Point mutations in a 63-residue minibinder against a Peptidase MA superfamily protein

The surface covered here is a mixed patch of helix, strand and loop on a Peptidase MA superfamily protein from unclassified Pseudobutyrivibrio. It is largely greasy, with a few charged side chains and some open strand backbone. Every structure and every binding outcome below is computed from predicted complexes, not measured at the bench.

Target sequence: MKGIGDKIKHIRDMFDYRDSINITVTSQNEIKNPLPDWVVAFAYDNTIYILDKLLDAPVHYQQEIIIHEFVHLATERYKKNMPLCLYEGVAMYLADQKEKLVDIIEVSKQIDLNNVDYSNPLLYVYSFNITYMLVQKYSLSILVELIKNGCIKKIYNYISK
Starting binder sequence: MSEDERRILAAIMAYAILKAEGKPPTPEAQQELAQALLESGEIASWEWWWSRSDGRFRFRRRR

The predicted pose of the binder on its target:
């Protein structure tokens, strides 16, 4: 897992996340409530749960997923400040994950971006696009401060009208 | 190597070792072995990389 340590340290500093993390590899067979087929990892209570099928993927993808889940741990205390598309979009941005470009302003005229959930197959497309637009508008460091102080929610709602 | 990198690598190595030995990779067994790897310093004795030719995560003891 070479080369992700600097990213993790940077994310810790961004969000003041100082807890030690745990990592556990598990399998779909050991999870009492089956997860959707597309799930390869999840994060909860300072722990990253890796499904064993992730370990069969290319290492760059494994690294992206681990960083993505680490962002969820680091931002958990600020989760109430973020709509779901931003919560996922920040994790995607910091994990260097990309999606199809769409005109997110035009999409927001047709879809309430506060009502997108994990059942929507375009969740990650919307998350990527709204977050990259916000980073372009404010810079990453200002976006992070707006998340931490709770001001980003009003800005997000204004854009998504 | 950062402590976060060491913890991540130790967890993946513990899982791989348990599977190679035919032992059930329960969360408890993984945690115990990962902690032993961290305490012994064995993590520093290993290199890892992704092999494009067979698409698998590989480990090799450092020289």
């Amino acid at each position: 897992m070479k080369g992700i340590g600097d990213k993790i340290k940077h994310i810790r500093d961004m969000f003041d996340y100082r807890d030690s993390i745990n990592i556990t590899v598990t399998s779909q067979n050991e999870i009492k409530n089956p997860l959707p087929d597309w799930v390869v990892a999840f994060a909860y209570d300072n722990t990253i749960y890796i499904l064993d099928k992730l370990l069969d993927a290319p290492v760059h993808y494994q690294q992206e997923i681990i960083i993505h889940e680490f962002v969820h741990l680091a931002t958990e205390r600020y989760k109430k400040n973020m709509p779901l598309c931003l919560y996922e979009g920040v994790a995607m941005y910091l994990a260097d994950q990309k999606e199809k470009l769409v005109d997110i302003i035009e999409v927001s005229k047709q879809i309430d971006l506060n009502n997108v959930d994990y059942s929507n197959p375009l969740l990650y497309v919307y998350s990527f696009n709204i977050t990259y637009m916000l980073v372009q508008k404010y810079s990453l460091s200002i976006l992070v401060e707006l998340i931490k102080n709770g001001c980003i929610k009003k800005i997000y709602n204004y854009i998504s009208k | 190597m950062s402590e976060d990198e060491r913890r991540i690598l130790a967890a993946i190595m513990a899982y791989a070792i348990l599977k190679a030995e035919g032992k059930p990779p329960t969360p408890e067994a993984q945690q115990e072995l990962a902690q032993a790897l961290l305490e012994s310093g064995e993590i520093a004795s290993w290199e890892w990389w992704w092999s494009r030719s067979d698409g698998r995560f590989r480990f090799r003891r450092r020289r």

On the target, the greasy part includes Met1, Ile4, Ile8, Ile23, Val25, Leu55 and Val59, with Arg12 and Asp52 supplying charge. The binder's first helix (Asp4, Glu5, Ile8, Ala11, Ile12, Tyr15) covers much of this. Its second helix (Pro27, Gln30) meets the strand around Thr24 and Val25, and its own strands bring Trp48, Trp50 and Phe57 to Met1, Lys2, Pro58 and Val59. Each mutant below is compared with the parent, meaning the best design so far.

1. It is Pro27→Val, in the binder's second helix, whose predicted consequences come first: binding holds about level. Pro27 rests against the target's Thr24, and Val27 does the same. Both side chains are compact and nonpolar, which probably explains the tie. The parent stays as it was, with Pro27.

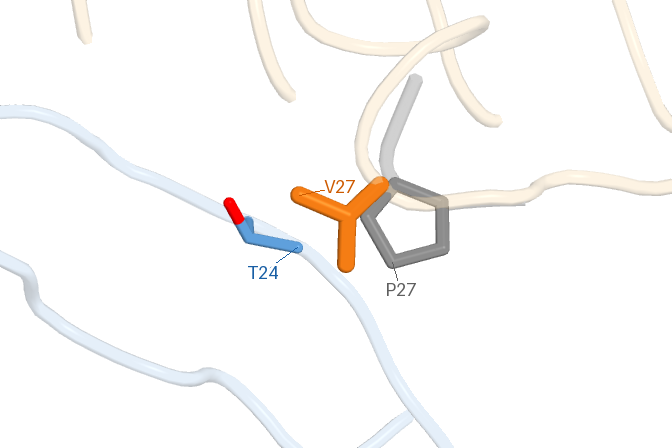
Close-up of Pro27→Val beside target Thr24, with the old side chain gray, the new one orange and the target blue. Only one of the repeated predictions is pictured each time, with dashes for its possible hydrogen bonds; the text counts only contacts that most of the models share.

2. After Ile12→Leu (first helix) and Gln30→Leu (second helix), the mutant is predicted to show a loss in affinity relative to the parent. Ile12 touches the target's Met1 and Leu55; Leu12 keeps only Leu55. Gln30 packs on Val25 and its side chain hydrogen-bonds to that residue's backbone; Leu30 keeps the packing alone. Tyr15 also loses its hydrogen bond to Asp52. The pair can't be separated here, and neither mutation is kept.

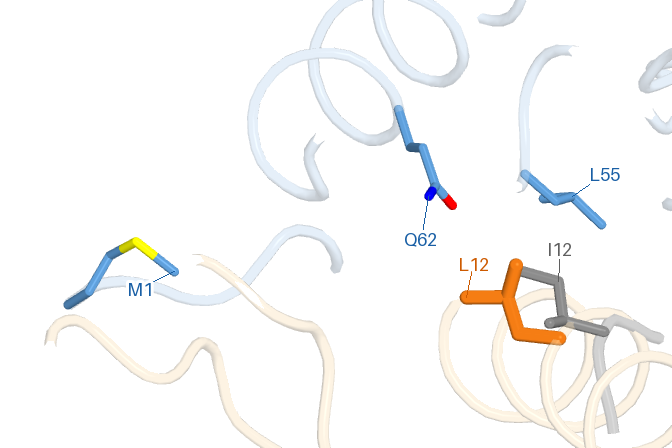
Close-up of Ile12→Leu with target Met1, Leu55 and Gln62.

3. If the binder is given Asp4→Asn, near the start of the first helix, it will likely bind the target much worse. Asp4 packs on the target's Ile8 and forms a salt bridge with Arg12. Asn4 has no dependable modelled position. Asparagine is close to aspartate in size but carries no charge, so the lost salt bridge is the likely reason. Asp4 stays.

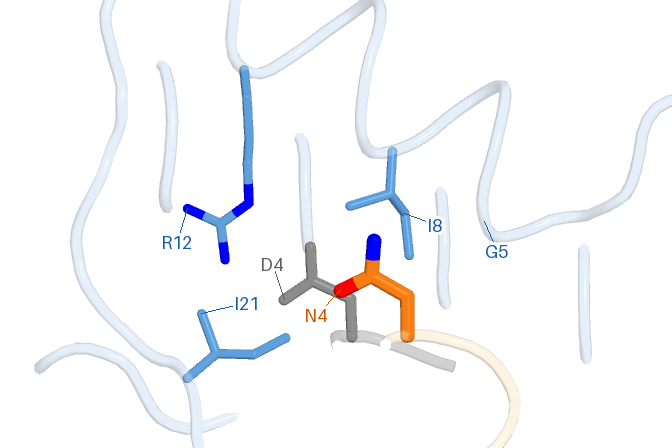
Close-up of Asp4→Asn with target Gly5, Ile8, Arg12 and Ile21.

4. Once Tyr15→Ala is made in the first helix, the predicted interaction with the target is severely undermined. Tyr15 packs on the target's Val25, Asp52 and Leu55 and hydrogen-bonds to Asp52. Alanine has neither the ring nor the hydroxyl, so it presumably can't replace either kind of contact, and its own placement is uncertain. The parent keeps Tyr15.

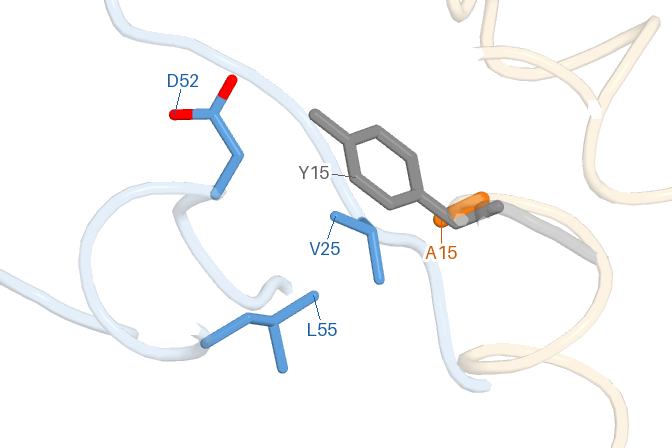
Close-up of Tyr15→Ala with target Val25, Asp52 and Leu55.

5. It is through Asp4→Glu that the binder is modified this time, and its predicted affinity falls sharply. The negative charge survives, yet the model gives Glu4 no reliable contacts in place of the packing on Ile8 and the salt bridge with Arg12. Glutamate is one carbon longer, so the site may be sensitive to length as well as charge. Asp4 stays again.

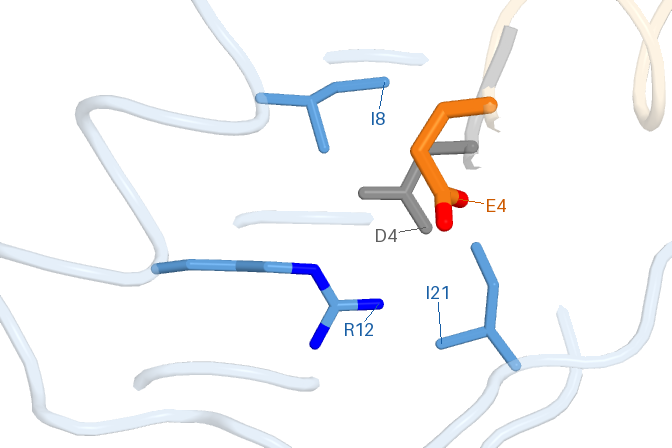
Close-up of Asp4→Glu with target Ile8, Arg12 and Ile21.

6. With Gln30→Leu alone, the binder may well bind the target less avidly. This is one half of mutant 2 tested by itself, so Gln30→Leu is enough to cause a predicted loss; what Ile12→Leu adds remains open. Leu30 still packs on the target's Val25 but can't make the side-chain hydrogen bond to its backbone, a plausible reason for the drop. The parent keeps Gln30.

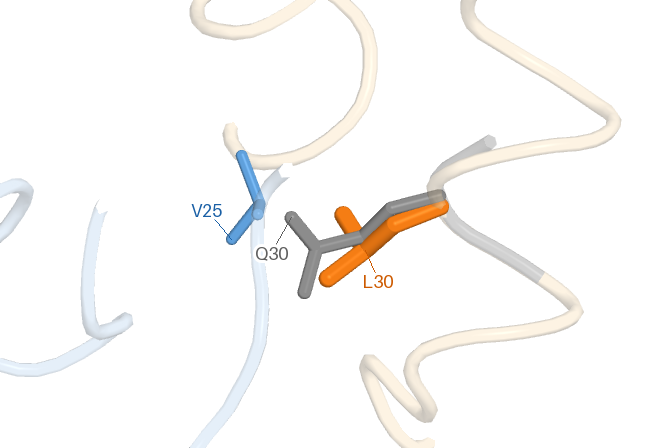
Close-up of Gln30→Leu at target Val25, with the old binder laid onto the new pose.

7. It is Glu5→Ile (first helix) with Gln30→Met (second helix) whose consequences are modelled here: binding worsens. Glu5 packs on the target's Ile4 and Gly5, and its side chain hydrogen-bonds to the backbone of Gly3 and Gly5. Gln30 makes its usual bond to Val25. Neither replacement is placed confidently, and neither nonpolar side chain can form such hydrogen bonds, which may be the cost. The two effects can't be split, and both mutations are dropped.

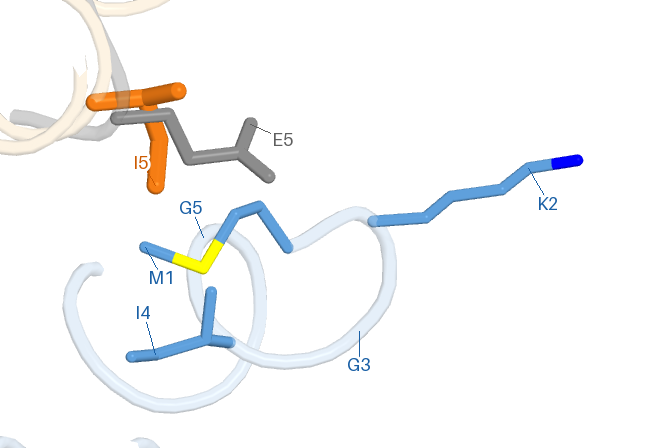
Close-up of Glu5→Ile with target Met1, Lys2, Gly3, Ile4 and Gly5.

8. After Ser2→Thr, in the loop before the first helix, and Asp4→Glu, the mutant is predicted to show a large loss in affinity relative to the parent. Ser2 makes only marginal contact with the target's Gly5, and Thr2 has no settled position. Asp4→Glu is already very costly alone, so this result says little about Ser2→Thr. The parent is unchanged.

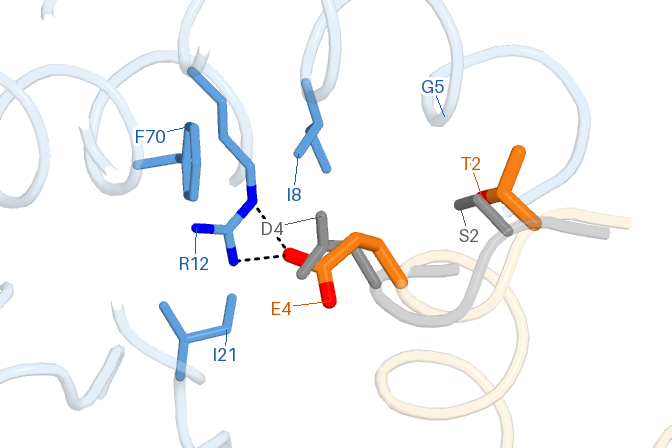
Close-up of Asp4→Glu and Ser2→Thr with target Gly5, Ile8, Arg12, Ile21 and Phe70.

9. If the binder is given Asp4→Glu and Phe57→Met, the latter in its second strand, it will likely bind the target far worse. Phe57 packs on the target's Val59, while Met57 can't be placed with confidence. Asp4→Glu again clouds the reading, so methionine at 57 can't be judged from this mutant. Neither mutation is kept.

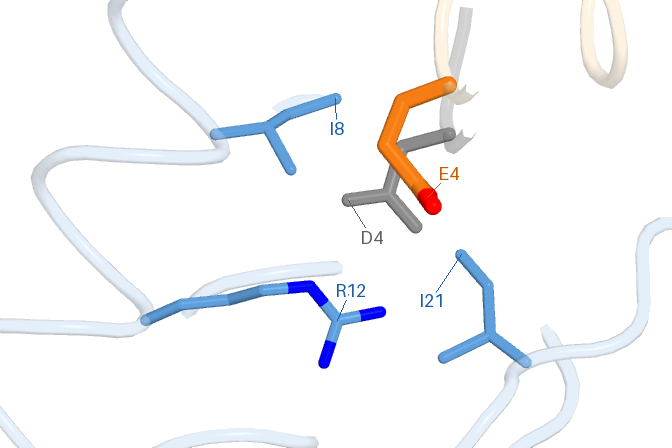
Close-up of Asp4→Glu with target Ile8, Arg12 and Ile21.

10. Once Asp4→Glu and Tyr15→Phe are made, the predicted interaction with the target is badly undermined. Phenylalanine keeps an aromatic ring but lacks the hydroxyl that lets Tyr15 hydrogen-bond to Asp52. That could hurt, but Asp4→Glu could account for the whole drop. The parent keeps Asp4 and Tyr15.

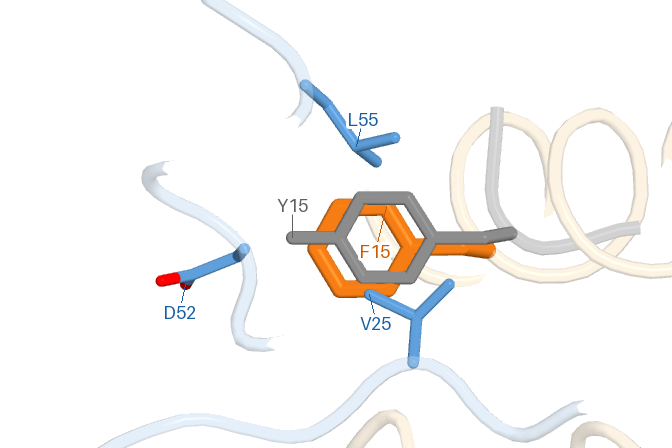
Close-up of Tyr15→Phe with target Val25, Asp52 and Leu55.

11. It is through Gln30→Ser that the binder is modified, and its predicted affinity for the target rises by a large margin. Ser30 gives up the packing on Val25 but keeps a side-chain hydrogen bond to that residue's backbone. A small polar side chain seems to suit this spot, perhaps because it holds the bond with less bulk. Nearby, Pro25 gains a backbone hydrogen bond to Thr26, and Pro27 shifts from Thr24 to Thr26. Gln30→Ser is carried forward in the new parent.

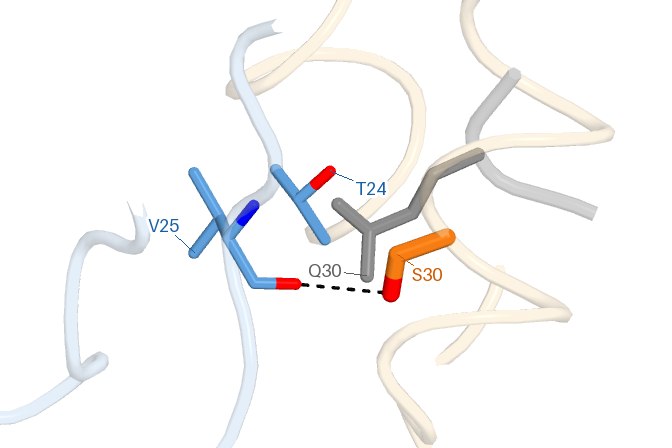
Close-up of Gln30→Ser with target Thr24 and Val25.

12. With Pro25→Tyr, in the loop before the second helix, the binder may well bind the target less avidly. On paper Tyr25 gains: it keeps the backbone hydrogen bond to Thr26, packs on Thr26, Ser27 and Asp52, and hydrogen-bonds to Asp52. But Tyr15 loses its own bond to Asp52, so the newcomer may simply be displacing a useful contact. Pro25 stays.

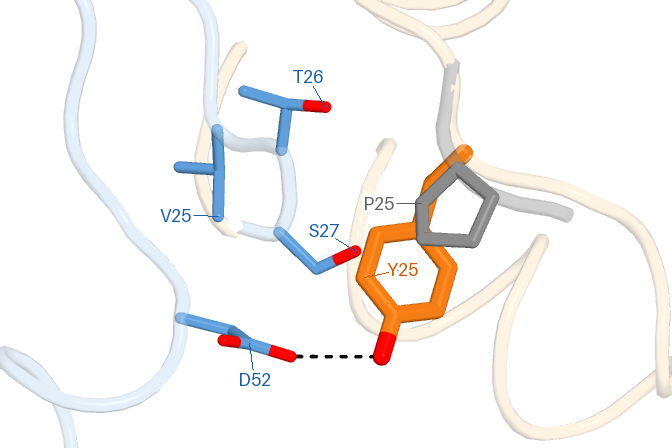
Close-up of Pro25→Tyr with target Val25, Thr26, Ser27 and Asp52.

13. It is Gln31→Leu (second helix) together with Phe57→Trp (second strand) whose predicted consequences are reported here: binding improves. Gln31 only grazes the target's Asn22 and Thr24; Leu31 packs on Asn22, and its backbone hydrogen-bonds to Thr24. Phe57 has no lasting contact in this parent, whereas Trp57 packs on Met1 and Val59 and hydrogen-bonds to Gln62. Tryptophan's large, partly polar ring plausibly suits that mix, but the credit can't be divided. Both mutations join Gln30→Ser in the parent.

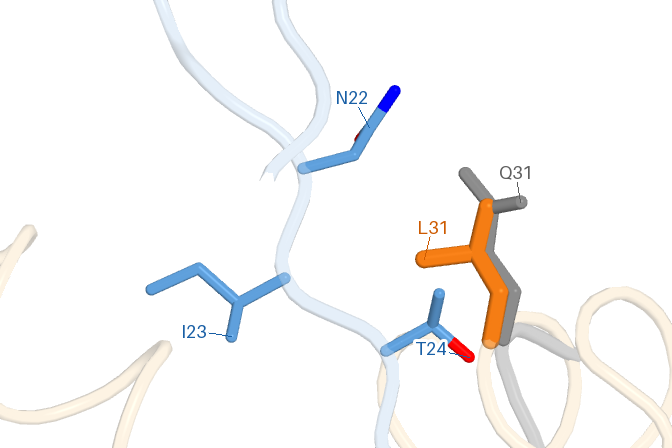
Close-up of Gln31→Leu with target Asn22, Ile23 and Thr24.

14. After Arg7→Phe (first helix) and Pro25→Val (loop), the mutant is predicted to show a loss in affinity relative to the parent. Arg7 packs on the target's Ile21 and Ile23 and its side chain hydrogen-bonds to the backbone of Ile21. Phe7 keeps the packing but can't make that bond, a possible reason for the loss. Val25 even adds a backbone hydrogen bond with Ser27. Which mutation does the harm is unresolved, and both are dropped.

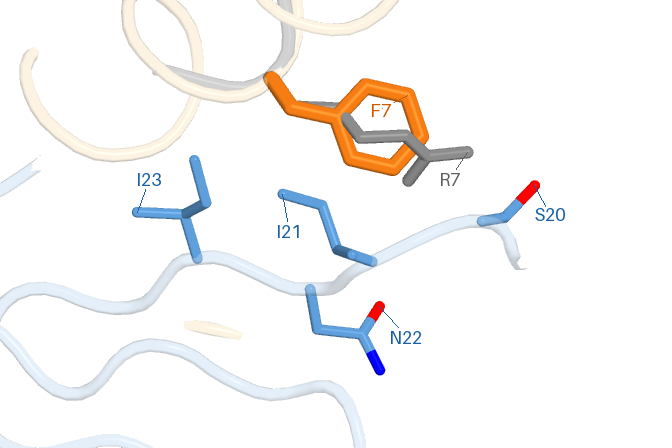
Close-up of Arg7→Phe with target Ser20, Ile21, Asn22 and Ile23.

15. If the binder is given Leu9→Phe (first helix) and Arg52→Glu (a loop), it will likely bind the target better. The contacts don't explain this: residue 9 has no lasting contact with the target before or after, and Glu52 only brushes Val59 where Arg52 touches nothing steadily. Both mutations are carried forward as a pair, without a clear cause.

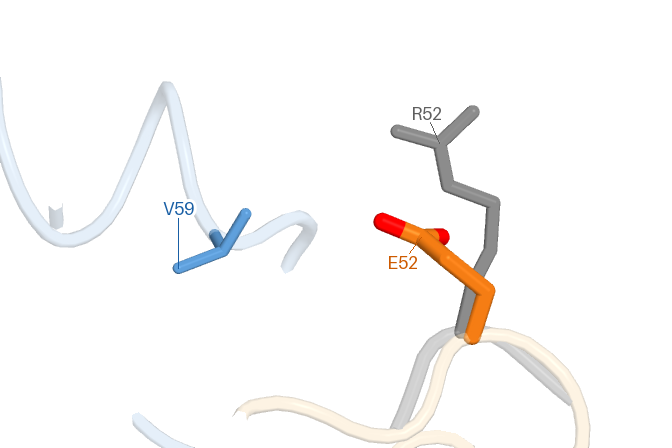
Close-up of Arg52→Glu with target Val59.

16. Once Ile8→Asn (first helix) and Pro25→Ala (loop) are made, the predicted interaction with the target is undermined. The binder's Ile8 packs on the target's Ile4, Ile23 and Ile66; Asn8 makes only glancing contact there. A polar side chain among isoleucines is a likely poor match, though Pro25→Ala may contribute. Ala25 keeps the bond to Thr26 and gains one with Ser27, backbone to backbone. The parent stands.

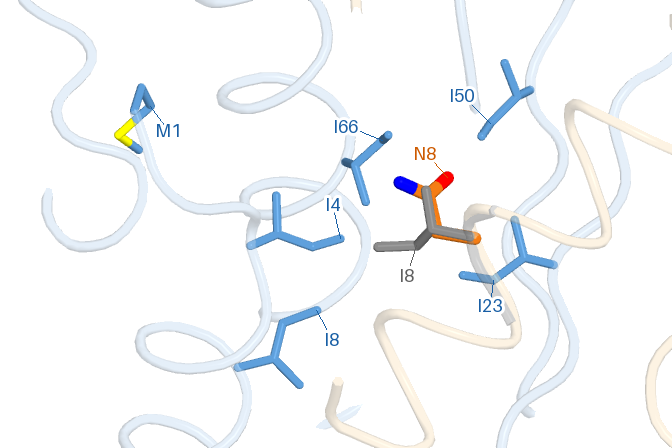
Close-up of Ile8→Asn with target Met1, Ile4, Ile8, Ile23, Ile50 and Ile66.

The overall best is therefore the mutant from paragraph 15, carrying Leu9→Phe, Gln30→Ser, Gln31→Leu, Arg52→Glu and Phe57→Trp. It is predicted to bind far better than the starting design.

Final binder sequence: MSEDERRIFAAIMAYAILKAEGKPPTPEASLELAQALLESGEIASWEWWWSESDGRWRFRRRR

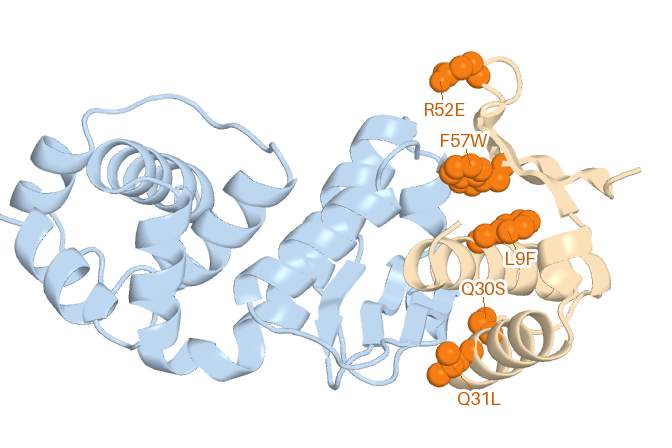
The whole final complex, with the target pale blue, the binder pale orange and the side chains that differ from the start as orange spheres.

What does this target want from a binder? The predictions favor a first helix with aspartate at 4, facing Arg12; both asparagine and glutamate cost a great deal. They also favor tyrosine at 15, for Val25 and Asp52; alanine is very costly, while phenylalanine was never tested apart from Asp4→Glu. A greasy residue at 8 fits the target's isoleucines, and side chains able to hydrogen-bond look sensible at 5 and 7, though the evidence at all three comes from paired mutations.

In the second helix, position 30 favors a small polar residue: serine beats glutamine, and leucine falls below it. Proline and valine are about equal at 27. Leucine at 31 and tryptophan at 57 are favored as a pair, as are phenylalanine at 9 and glutamate at 52. Proline at 25 is best left alone: tyrosine there is predicted to be worse, and valine and alanine appear only in weaker pairs. Above all, avoid disturbing Asp4 or stripping Tyr15, and don't assume that an added contact means tighter binding.